# Side-chain changes in a minibinder against alanine racemase

A loop tryptophan, with arginines on either side of it, marks this site on alanine racemase from the Rhizobium/Agrobacterium group. The starting design, a 69-residue minibinder, meets the site with its β-strands and their adjoining loops.

Target sequence: MNSNWVCWNGKGKPIMSHGPVLEVYLDHLVDNFNFVKNMAGAGVRTGAVVKSDAYGLGLTSVAHALYKSGCELFFVASLDEALKLRQSGILASIVVFDADIKRASGEFQRQKLVAVVNDRDDLKSIASAAGSMPYYLNIETGFSRFGLDVESVTSIERDGGFRHAWPVCLFTHLACSDNPQDGTNALQREKLLTASRAFPRVPLSLTASAGLWLDPSYHMDIARIGSALYGLNNARIYPNPLTPVVKLKAPVIDVHHVPVQQSVGYGGTFRTRRSSTLGVLPIGYKHGLPWACANRISVRLGSFIVPVVGRIAMEYTTIDLTDVPDAAKGRGRIVEFLFDEFGVDELASAAGANGQEILTRLGAGCPRNHIATALRSTG

Starting binder: GDDSLTLYKSKDGRYEVFVHKGEYYLYSADENFIMSRVYELTKEEVEELKSAPDEEILEVMKEIVKRYQ

Backbone model:
């Protein structure tokens, strides 16, 4: 491990960082949320999906930035995430997708959380709760994960099963919203509308991020903004209207020369074709850099774009600096993995993954630096 | 299009009494419409609303909502 930390004894600042950093731009998250809110229009309420530690980017930091900017509806995966938001002082509405209603109803009521009912047993748990327990009713329309189908909703309604507590929202999830021409979108919309006839005035939630680019008749009453919040272009809109929300940086920690025909990294999957200068980065698949990106991506070093060569190791990645002038390469130089038009979606494509997978892995594996300076700067 | 009939609606749209399949319901929403609820009214609550002067109906609706919370 090479380090230039020479002054921690109180005489100066560290000369350079050792290790990768995921920079999280909170003002870009807020910009994306406001962009899609404005696109959805005044008649659509928009909520922020911050489940899974805000897609790996930091639950409380992300949610607070959105809350301070006026977001009043949050979606989380678990009770633990909801409790973290409440403990941090967020008073907005919080919907919990994976509620353990039977075990946790008291905490839902105490913390004023909104449950999700996915089946008949969940509904029975609502009915058995000692007090008011608002809930979203999940309607099965073709996603085939959770929800009551229209026939079941009709049967339960006929038998008086909703009489004591109507849902506060009916929702479903579009399976094919990234393809506007897929007939499944209209079928799922019609099934939700059919189920809604039993519940006049109850708001409907059909769309997540990609669905906002469908015909406005899909927008309904409540949109659940996930991927677009994080700058992910799942709707495939070009030019991309969303702002990137992360940068991934690492320092060069070693520079060395190798002869022609030198194998690099595990398995010899890369062999030099000339006398070469290699750089070592302290980032590997431990940090969420995808193993499958071996030999398929480049990084930016100042004005230079250089290839990643060889397999990505657990803690290290090798880059080919041969074409970089000597004055521009050396230990301590910072590389960027996400630059220009090469963002999270492009890294995901190189890995055969989706952007949500990449973000959650990077966020779990890298130190995170939340950039909030622009949120404090006003004209 | 549903098969319901509005009987009373506040100017801000946050409170509404309607009939659906022969039963009376009370809709309420918070200021931002983030949370809304529908309550099935009892016969006593329906009579309370029917007996109220037009200018007091909104306050009666608000009092009924408080009972469900």
């Amino acid at each position: 491990m090479n380090s230039n930390w020479v002054c921690w004894n109180g005489k100066g600042k560290p000369i350079m960082s050792h290790g990768p950093v995921l920079e999280v731009y909170l003002d870009h998250l807020v910009d994306n949320f406001n962009f899609v809110k404005n696109m959805a229009g005044a008649g659509v309420r928009t909520g922020a999906v911050v489940k899974s530690d805000a897609y790996g980017l930091g639950l409380t930091s992300v949610a607070h930035a959105l809350y301070k900017s006026g977001c009043e509806l949050f979606f989380v995966a678990s009770l633990d995430e909801a409790l973290k938001l409440r403990q941090s002082g967020i008073l907005a509405s919080i919907v919990v997708f994976d509620a353990d209603i039977k075990r946790a109803s008291g905490e839902f009521q105490r913390q004023k959380l909104v449950a999700v009912v996915n089946d008949r047993d969940d509904l029975k748990s609502i009915a058995s709760a000692a007090g008011s327990m608002p809930y979203y009713l999940n309607i099965e329309t073709g996603f085939s994960r959770f929800g009551l189908d229209v026939e079941s909703v009709t049967s339960i309604e006929r038998d008086g099963g909703f009489r004591h507590a109507w849902p506060v929202c009916l929702f479903t999830h579009l399976a094919c919203s990234d393809n506007p021409q897929d007939g499944t979108n209209a079928l799922q919309r019609e099934k939700l509308l059919t189920a809604s006839r039993a519940f006049p005035r109850v708001p409907l939630s059909l769309t997540a991020s990609a669905g906002l680019w469908l015909d406005p008749s899909y927008h309904m009453d409540i949109a659940r903004i996930g991927s677009a919040l994080y700058g992910l272009n799942n709707a495939r809109i070009y030019p991309n209207p969303l702002t990137p929300v992360v940068k991934l940086k690492a320092p060069v920690i070693d520079v060395h020369h190798v002869p022609v025909q030198q194998s690099v990294g595990y398995g010899g999957t890369f062999r030099t074709r000339r006398s070469s200068t290699l750089g070592v980065l302290p980032i590997g698949y431990k940090h969420g850099l995808p193993w499958a990106c071996a030999n398929r991506i480049s990084v930016r070093l100042g004005s230079f774009i250089v290839p990643v060569v060889g397999r990505i190791a657990m803690e290290y990645t090798t880059i080919d600096l041969t074409d970089v002038p000597d004055a521009a390469k050396g230990r301590g130089r910072i590389v960027e993995f996400l630059f220009d038009e090469f963002g999270v979606d492009e890294l995901a494509s190189a890995a055969g993954a989706n952007g949500q997978e990449i973000l959650t892995r990077l966020g779990a594996g890298c130190p995170r630096n939340h950039i909030a300076t622009a949120l404090r700067s006003t004209g | 299009g549903d098969d319901s009939l509005t009987l009373y609606k506040s100017k801000d749209g946050r409170y509404e009494v309607f009939v659906h399949k022969g039963e009376y319901y009370l809709y309420s929403a918070d200021e931002n419409f983030i949370m809304s609820r529908v309550y099935e009214l009892t016969k006593e609550e329906v009579e309370e609303l029917k007996s109220a002067p037009d200018e007091e109906i909104l306050e009666v609706m608000k009092e009924i909502v408080k009972r469900y919370q």

All structures and binding outcomes here are computed predictions, and none is measured in an assay. Each mutant is made from, and compared with, the parent sequence, meaning the best design up to that point. Mutations always refer to the binder.

## 1. E16D + K21R + F33L

Binder E16, on strand 2, forms a salt bridge with target R201. In the binder's loops, K21 pairs with target E157, and F33 rests against target R45 and forms a backbone hydrogen bond to it.

For this combination, the predicted binding verdict is unfavorable, and the parent sequence stands. The mutant has no reliably placed complex. A shorter aspartate may struggle to reach target R201, but the effects of the three mutations cannot be separated.

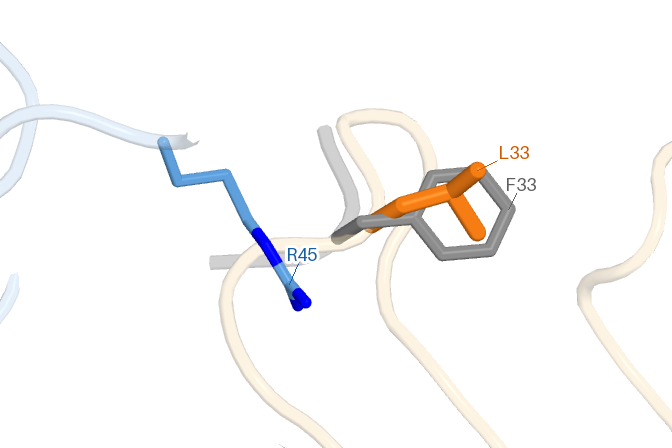
F33L overlaid on the parent's pose near target R45, with the old side chain in gray, the new one in orange and the target in blue. Each close-up shows one of several predicted models, with close polar atoms joined by dashes; only those that persist from model to model count as bonds in the text.

## 2. V38I

Binder V38 sits on strand 4, against target W166. Isoleucine keeps its β-branch and adds one carbon.

With V38I swapped in, the design is predicted to be a weaker binder, and valine stays. The mutant's position on the target is uncertain, so contacts do not explain the cost of so small a change.

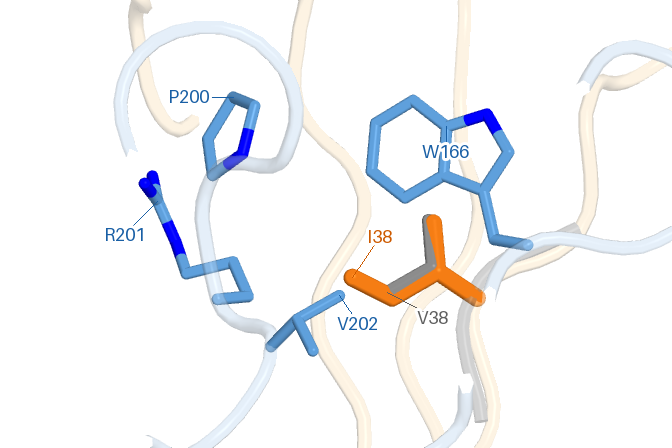
V38I overlaid on the parent's pose, with target W166, P200, R201 and V202.

## 3. V38F

The same valine, in contact with target W166, now becomes an aromatic phenylalanine.

V38F is expected to lower affinity for the target and is not retained. No well-defined binding mode emerges. The ring may fit poorly in this arrangement of the interface, since a nearby tryptophan does not guarantee a geometry suited to stacking.

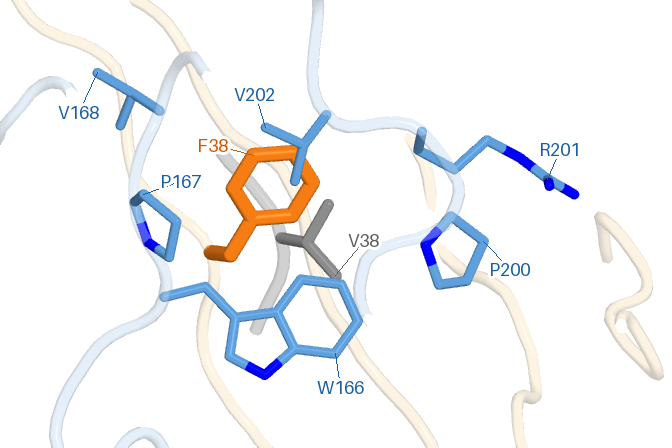
V38F with target W166, P167, V168, P200, R201 and V202.

## 4. E16L + F18Y + N32L

On binder strand 2, E16 pairs with target R201, and F18 lies against target P200 and R201. The binder loop residue N32 hydrogen-bonds to target E72.

The computed verdict on binding is unfavorable, leaving the parent sequence unchanged. The new contacts cannot be assigned with confidence. Leucine side chains can form neither the salt bridge nor the hydrogen bond, which plausibly contributes, although the added tyrosine hydroxyl may also matter.

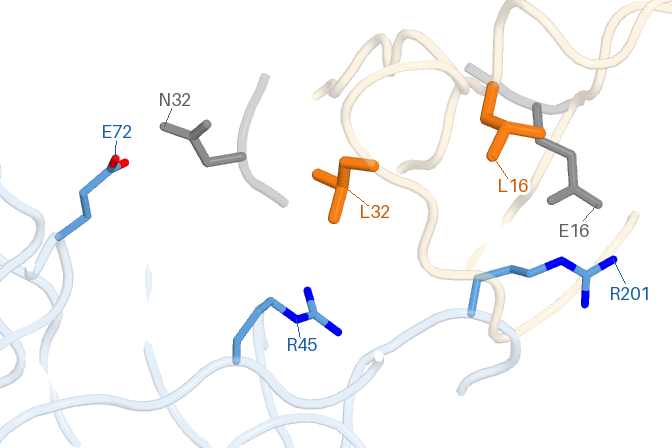
N32L and E16L overlaid on the parent's pose, with target R45, E72 and R201.

## 5. F33Y + I34V + V38A

In the binder loop before strand 4, F33 contacts target R45, and I34 touches target R45 and L73. Binder V38 meets target W166.

With these mutations in place, the modelled binder ends up weaker, and none is carried forward. Its docking is unresolved. Shortening two aliphatic side chains could remove useful nonpolar contact, but neither change is tested apart from the other or from F33Y.

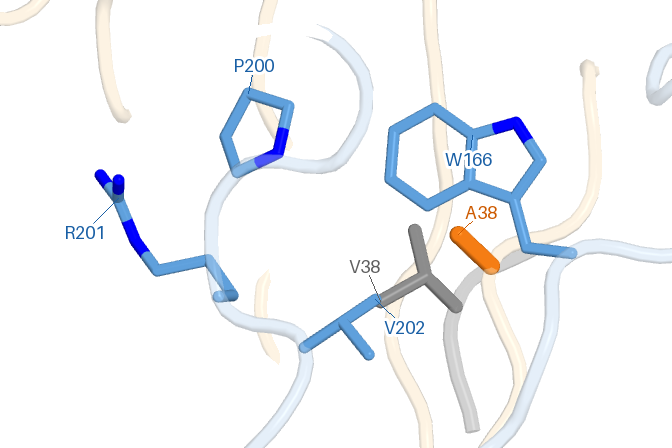
V38A with target W166, P200, R201 and V202.

## 6. Y68R

Binder Y68, on helix 2 near the C-terminus, only grazes target S132. The mutation exchanges its ring for a flexible, positively charged side chain.

Y68R is expected to raise affinity for the target, and this mutant becomes the parent sequence. Binder R68 makes no persistent contact with the target, so no direct interaction explains the gain. Arginine generally suits an exposed helix, and an indirect effect is possible.

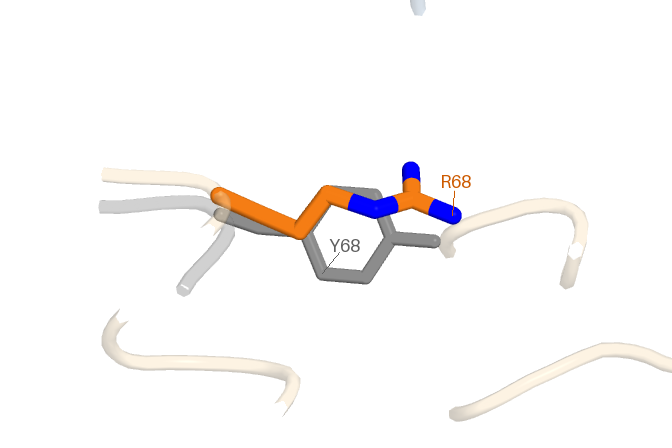
Y68R, with no target residue near enough to be drawn.

## 7. F18D

The ring of binder F18, on strand 2, covers target P200 and R201. Aspartate substitutes a short acidic side chain.

Here the predicted verdict is strongly unfavorable, and phenylalanine is kept. The mutant adopts no dependable pose. A likely reading is that the target's proline and arginine favor a broad packing surface at this position, which a complementary charge alone cannot supply. Aspartate is also a poor strand former.

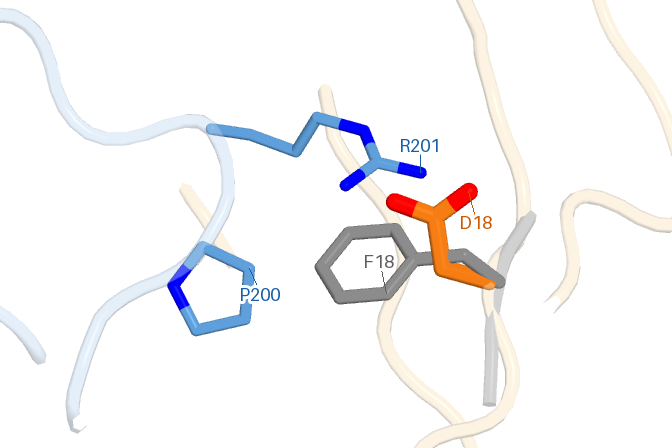
F18D overlaid on the parent's pose, with target P200 and R201.

## 8. I34E

In the current parent sequence, the binder loop residue I34 nestles against target R45, E72 and L73. Glutamate brings a negative charge to this spot.

Swapping in I34E gives a much weaker binder in the prediction, so isoleucine remains. The complex is too uncertain to show new contacts. Any attraction to target R45 is probably outweighed by lost hydrophobic packing and repulsion from target E72.

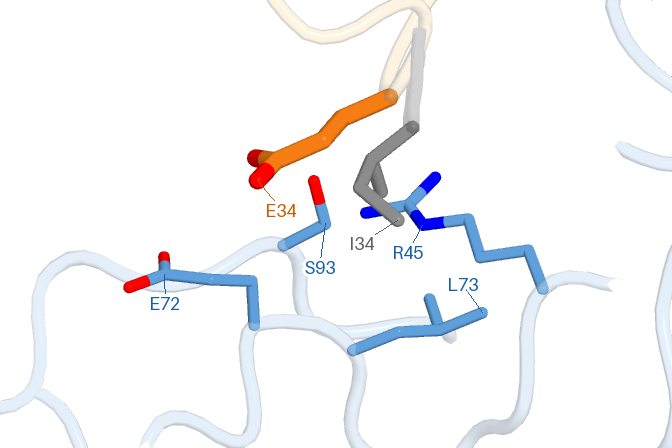
I34E with target R45, E72, L73 and S93.

## 9. L5K + M35L + V38I

Binder L5, on strand 1, has no consistent partner on the target. On binder strand 4, M35 contacts target V168 and V38 contacts target W166.

Together these mutations are expected to raise affinity, and all three enter the parent sequence. Binder L35 keeps the contact with target V168, while binder I38 reaches target R201 as well as W166. Binder H20 also comes to rest on target W166.

Fuller packing around the tryptophan may account for the gain. However, V38I alone is predicted to weaken the starting design, so its value appears to depend on the surrounding sequence, or else the other mutations outweigh its cost.

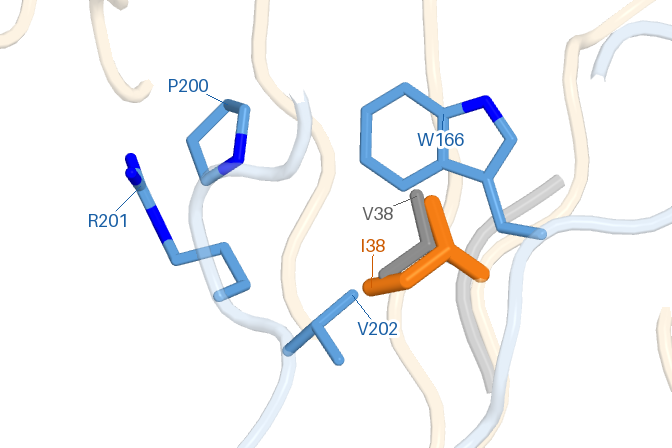
V38I with target W166, P200, R201 and V202.

## 10. K21Y + I34F + E40Q

Binder K21 forms a salt bridge with target E157, as does binder E40, on strand 4, with target R163. Binder I34 sits against target R45, E72 and L73.

For this set, the modelled binding verdict is unfavorable, and the parent sequence is retained. Binder Y21 finds no lasting contact, binder Q40 merely brushes target R163, and binder F34 keeps only target R45. The loss of the charge pairs with nothing in exchange, a poorer fit at position 34, or both could be responsible.

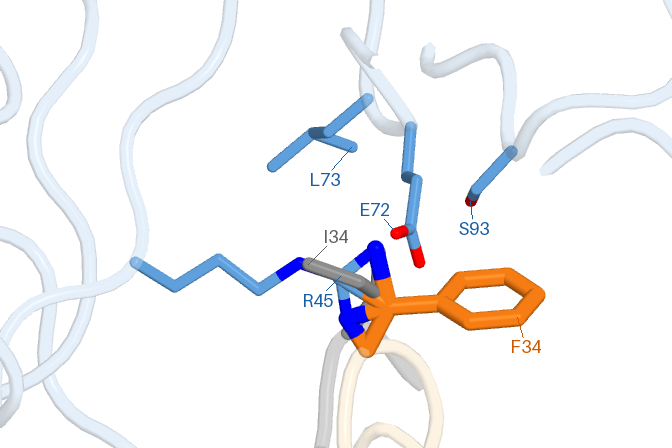
I34F with target R45, E72, L73 and S93.

## 11. E16N + E23Y + N32S

Binder E16 pairs with target R201, and binder N32 hydrogen-bonds to target E72. Binder E23, on strand 3, does not steadily engage the target.

With these substitutions, the design ends up a far weaker predicted binder and is set aside. It cannot be placed reliably on the target. Asparagine lacks the charge for a salt bridge, and serine may fall short of target E72. Mutants 1 and 4 also replace binder E16 and fare worse, which suggests that this glutamate matters, though none of them isolates it.

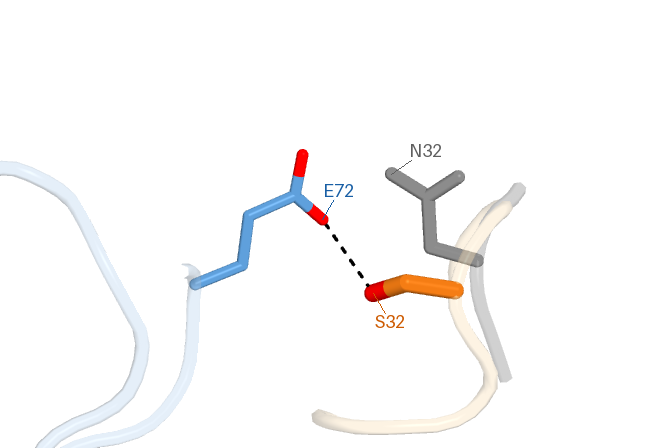
N32S with target E72.

## 12. F33G + L35W + S36P

Binder F33 now makes only glancing contact with target R45. On binder strand 4, L35 lies against target V168, and S36 skims target V168 and P203.

The combination is expected to lower affinity and is not adopted. Binder W35 spreads across target L73, V114, Y136, V168 and I222 and hydrogen-bonds to target S93, while binder G33 and P36 remain marginal. Meanwhile, binder N32 loses target E72, and binder I34 loses target R45. The tryptophan's broad contact may come at the expense of the adjoining loop, or the glycine and proline may unsettle the backbone.

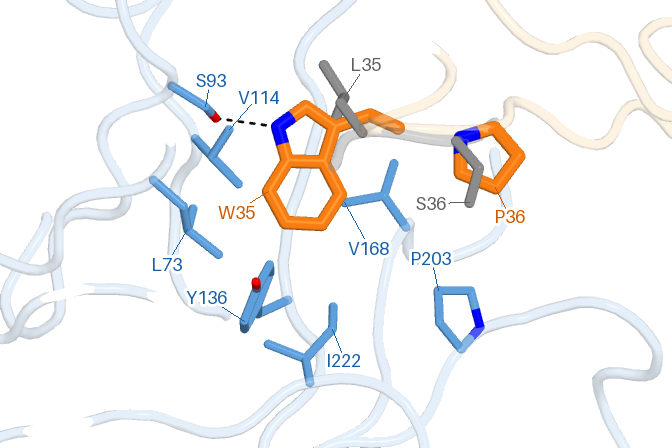
L35W and S36P with target L73, S93, V114, Y136, V168, P203 and I222.

## 13. F33P + S36E + E40P

Binder F33 lightly touches target R45, and binder S36 is at the fringe of target V168 and P203. Binder E40 lies along target R163 and forms a salt bridge with it.

The predicted binding verdict is favorable, and the mutant becomes the parent sequence. The binder shifts on the target. Its P33 settles against target R86, L91 and K112, its E36 forms a salt bridge with target R45, and its P40 meets target R163, A165 and W166.

Elsewhere, binder D30 gains a salt bridge to target K112. Target L91 now contacts binder N32 and shares a backbone-to-backbone hydrogen bond with binder I34. In exchange, binder E16, F18 and H20 give up packing against target R201, P200 and W166, respectively, although the E16 salt bridge survives. The prolines may stiffen a conformation that suits the shifted pose while the glutamate anchors it, but no single mutation can be credited.

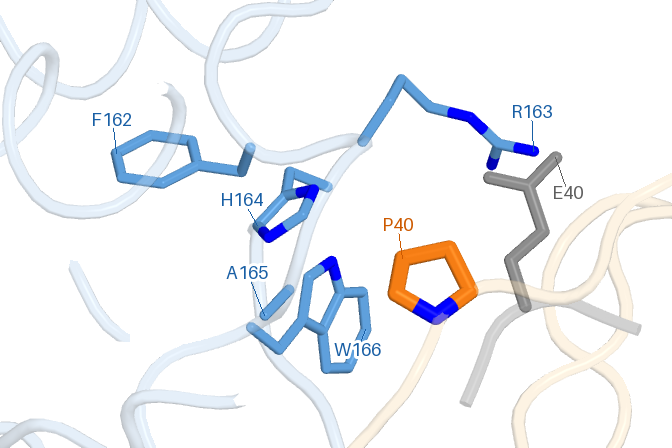
E40P with target F162, R163, H164, A165 and W166.

## The resulting design and the target's preferences

The best design overall carries L5K + F33P + M35L + S36E + V38I + E40P + Y68R. It is predicted to bind far better than the starting design, through a confidently modelled interface.

Final binder: GDDSKTLYKSKDGRYEVFVHKGEYYLYSADENPILERIYPLTKEEVEELKSAPDEEILEVMKEIVKRRQ

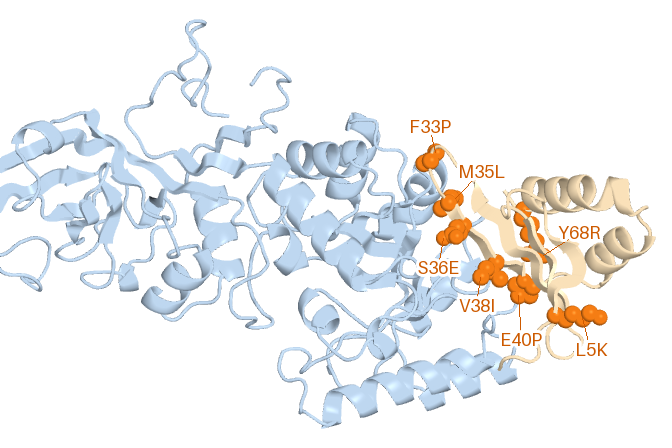
The whole final complex, with the target in pale blue, the binder in pale orange and side chains that differ from the start as orange spheres.

The predictions favor a binder that surrounds target W166 with aromatic and aliphatic side chains, here F18, Y25, I38 and P40, with I38 also hydrogen-bonding backbone to backbone with the tryptophan. Target R201 is best served by mixed chemistry: an acid at binder position 16, a ring at 18, and hydrogen-bonding residues at 4 and 6. Around target L91, the favored binder loop has proline at 33 and isoleucine at 34. Acids at binder positions 30 and 36 flank it and pair with target K112 and R45, while binder L35 rests on target K112 and P134.

The predictions argue most clearly against acidic replacements for binder F18 and I34. Combinations that remove binder E16 or N32 are also disfavored, as are mutants with large aromatics at binder positions 34, 35 or 38, although only V38F tests such a ring alone. At binder position 38 they favor a β-branched aliphatic side chain, with the choice between valine and isoleucine best judged alongside the rest of the sequence.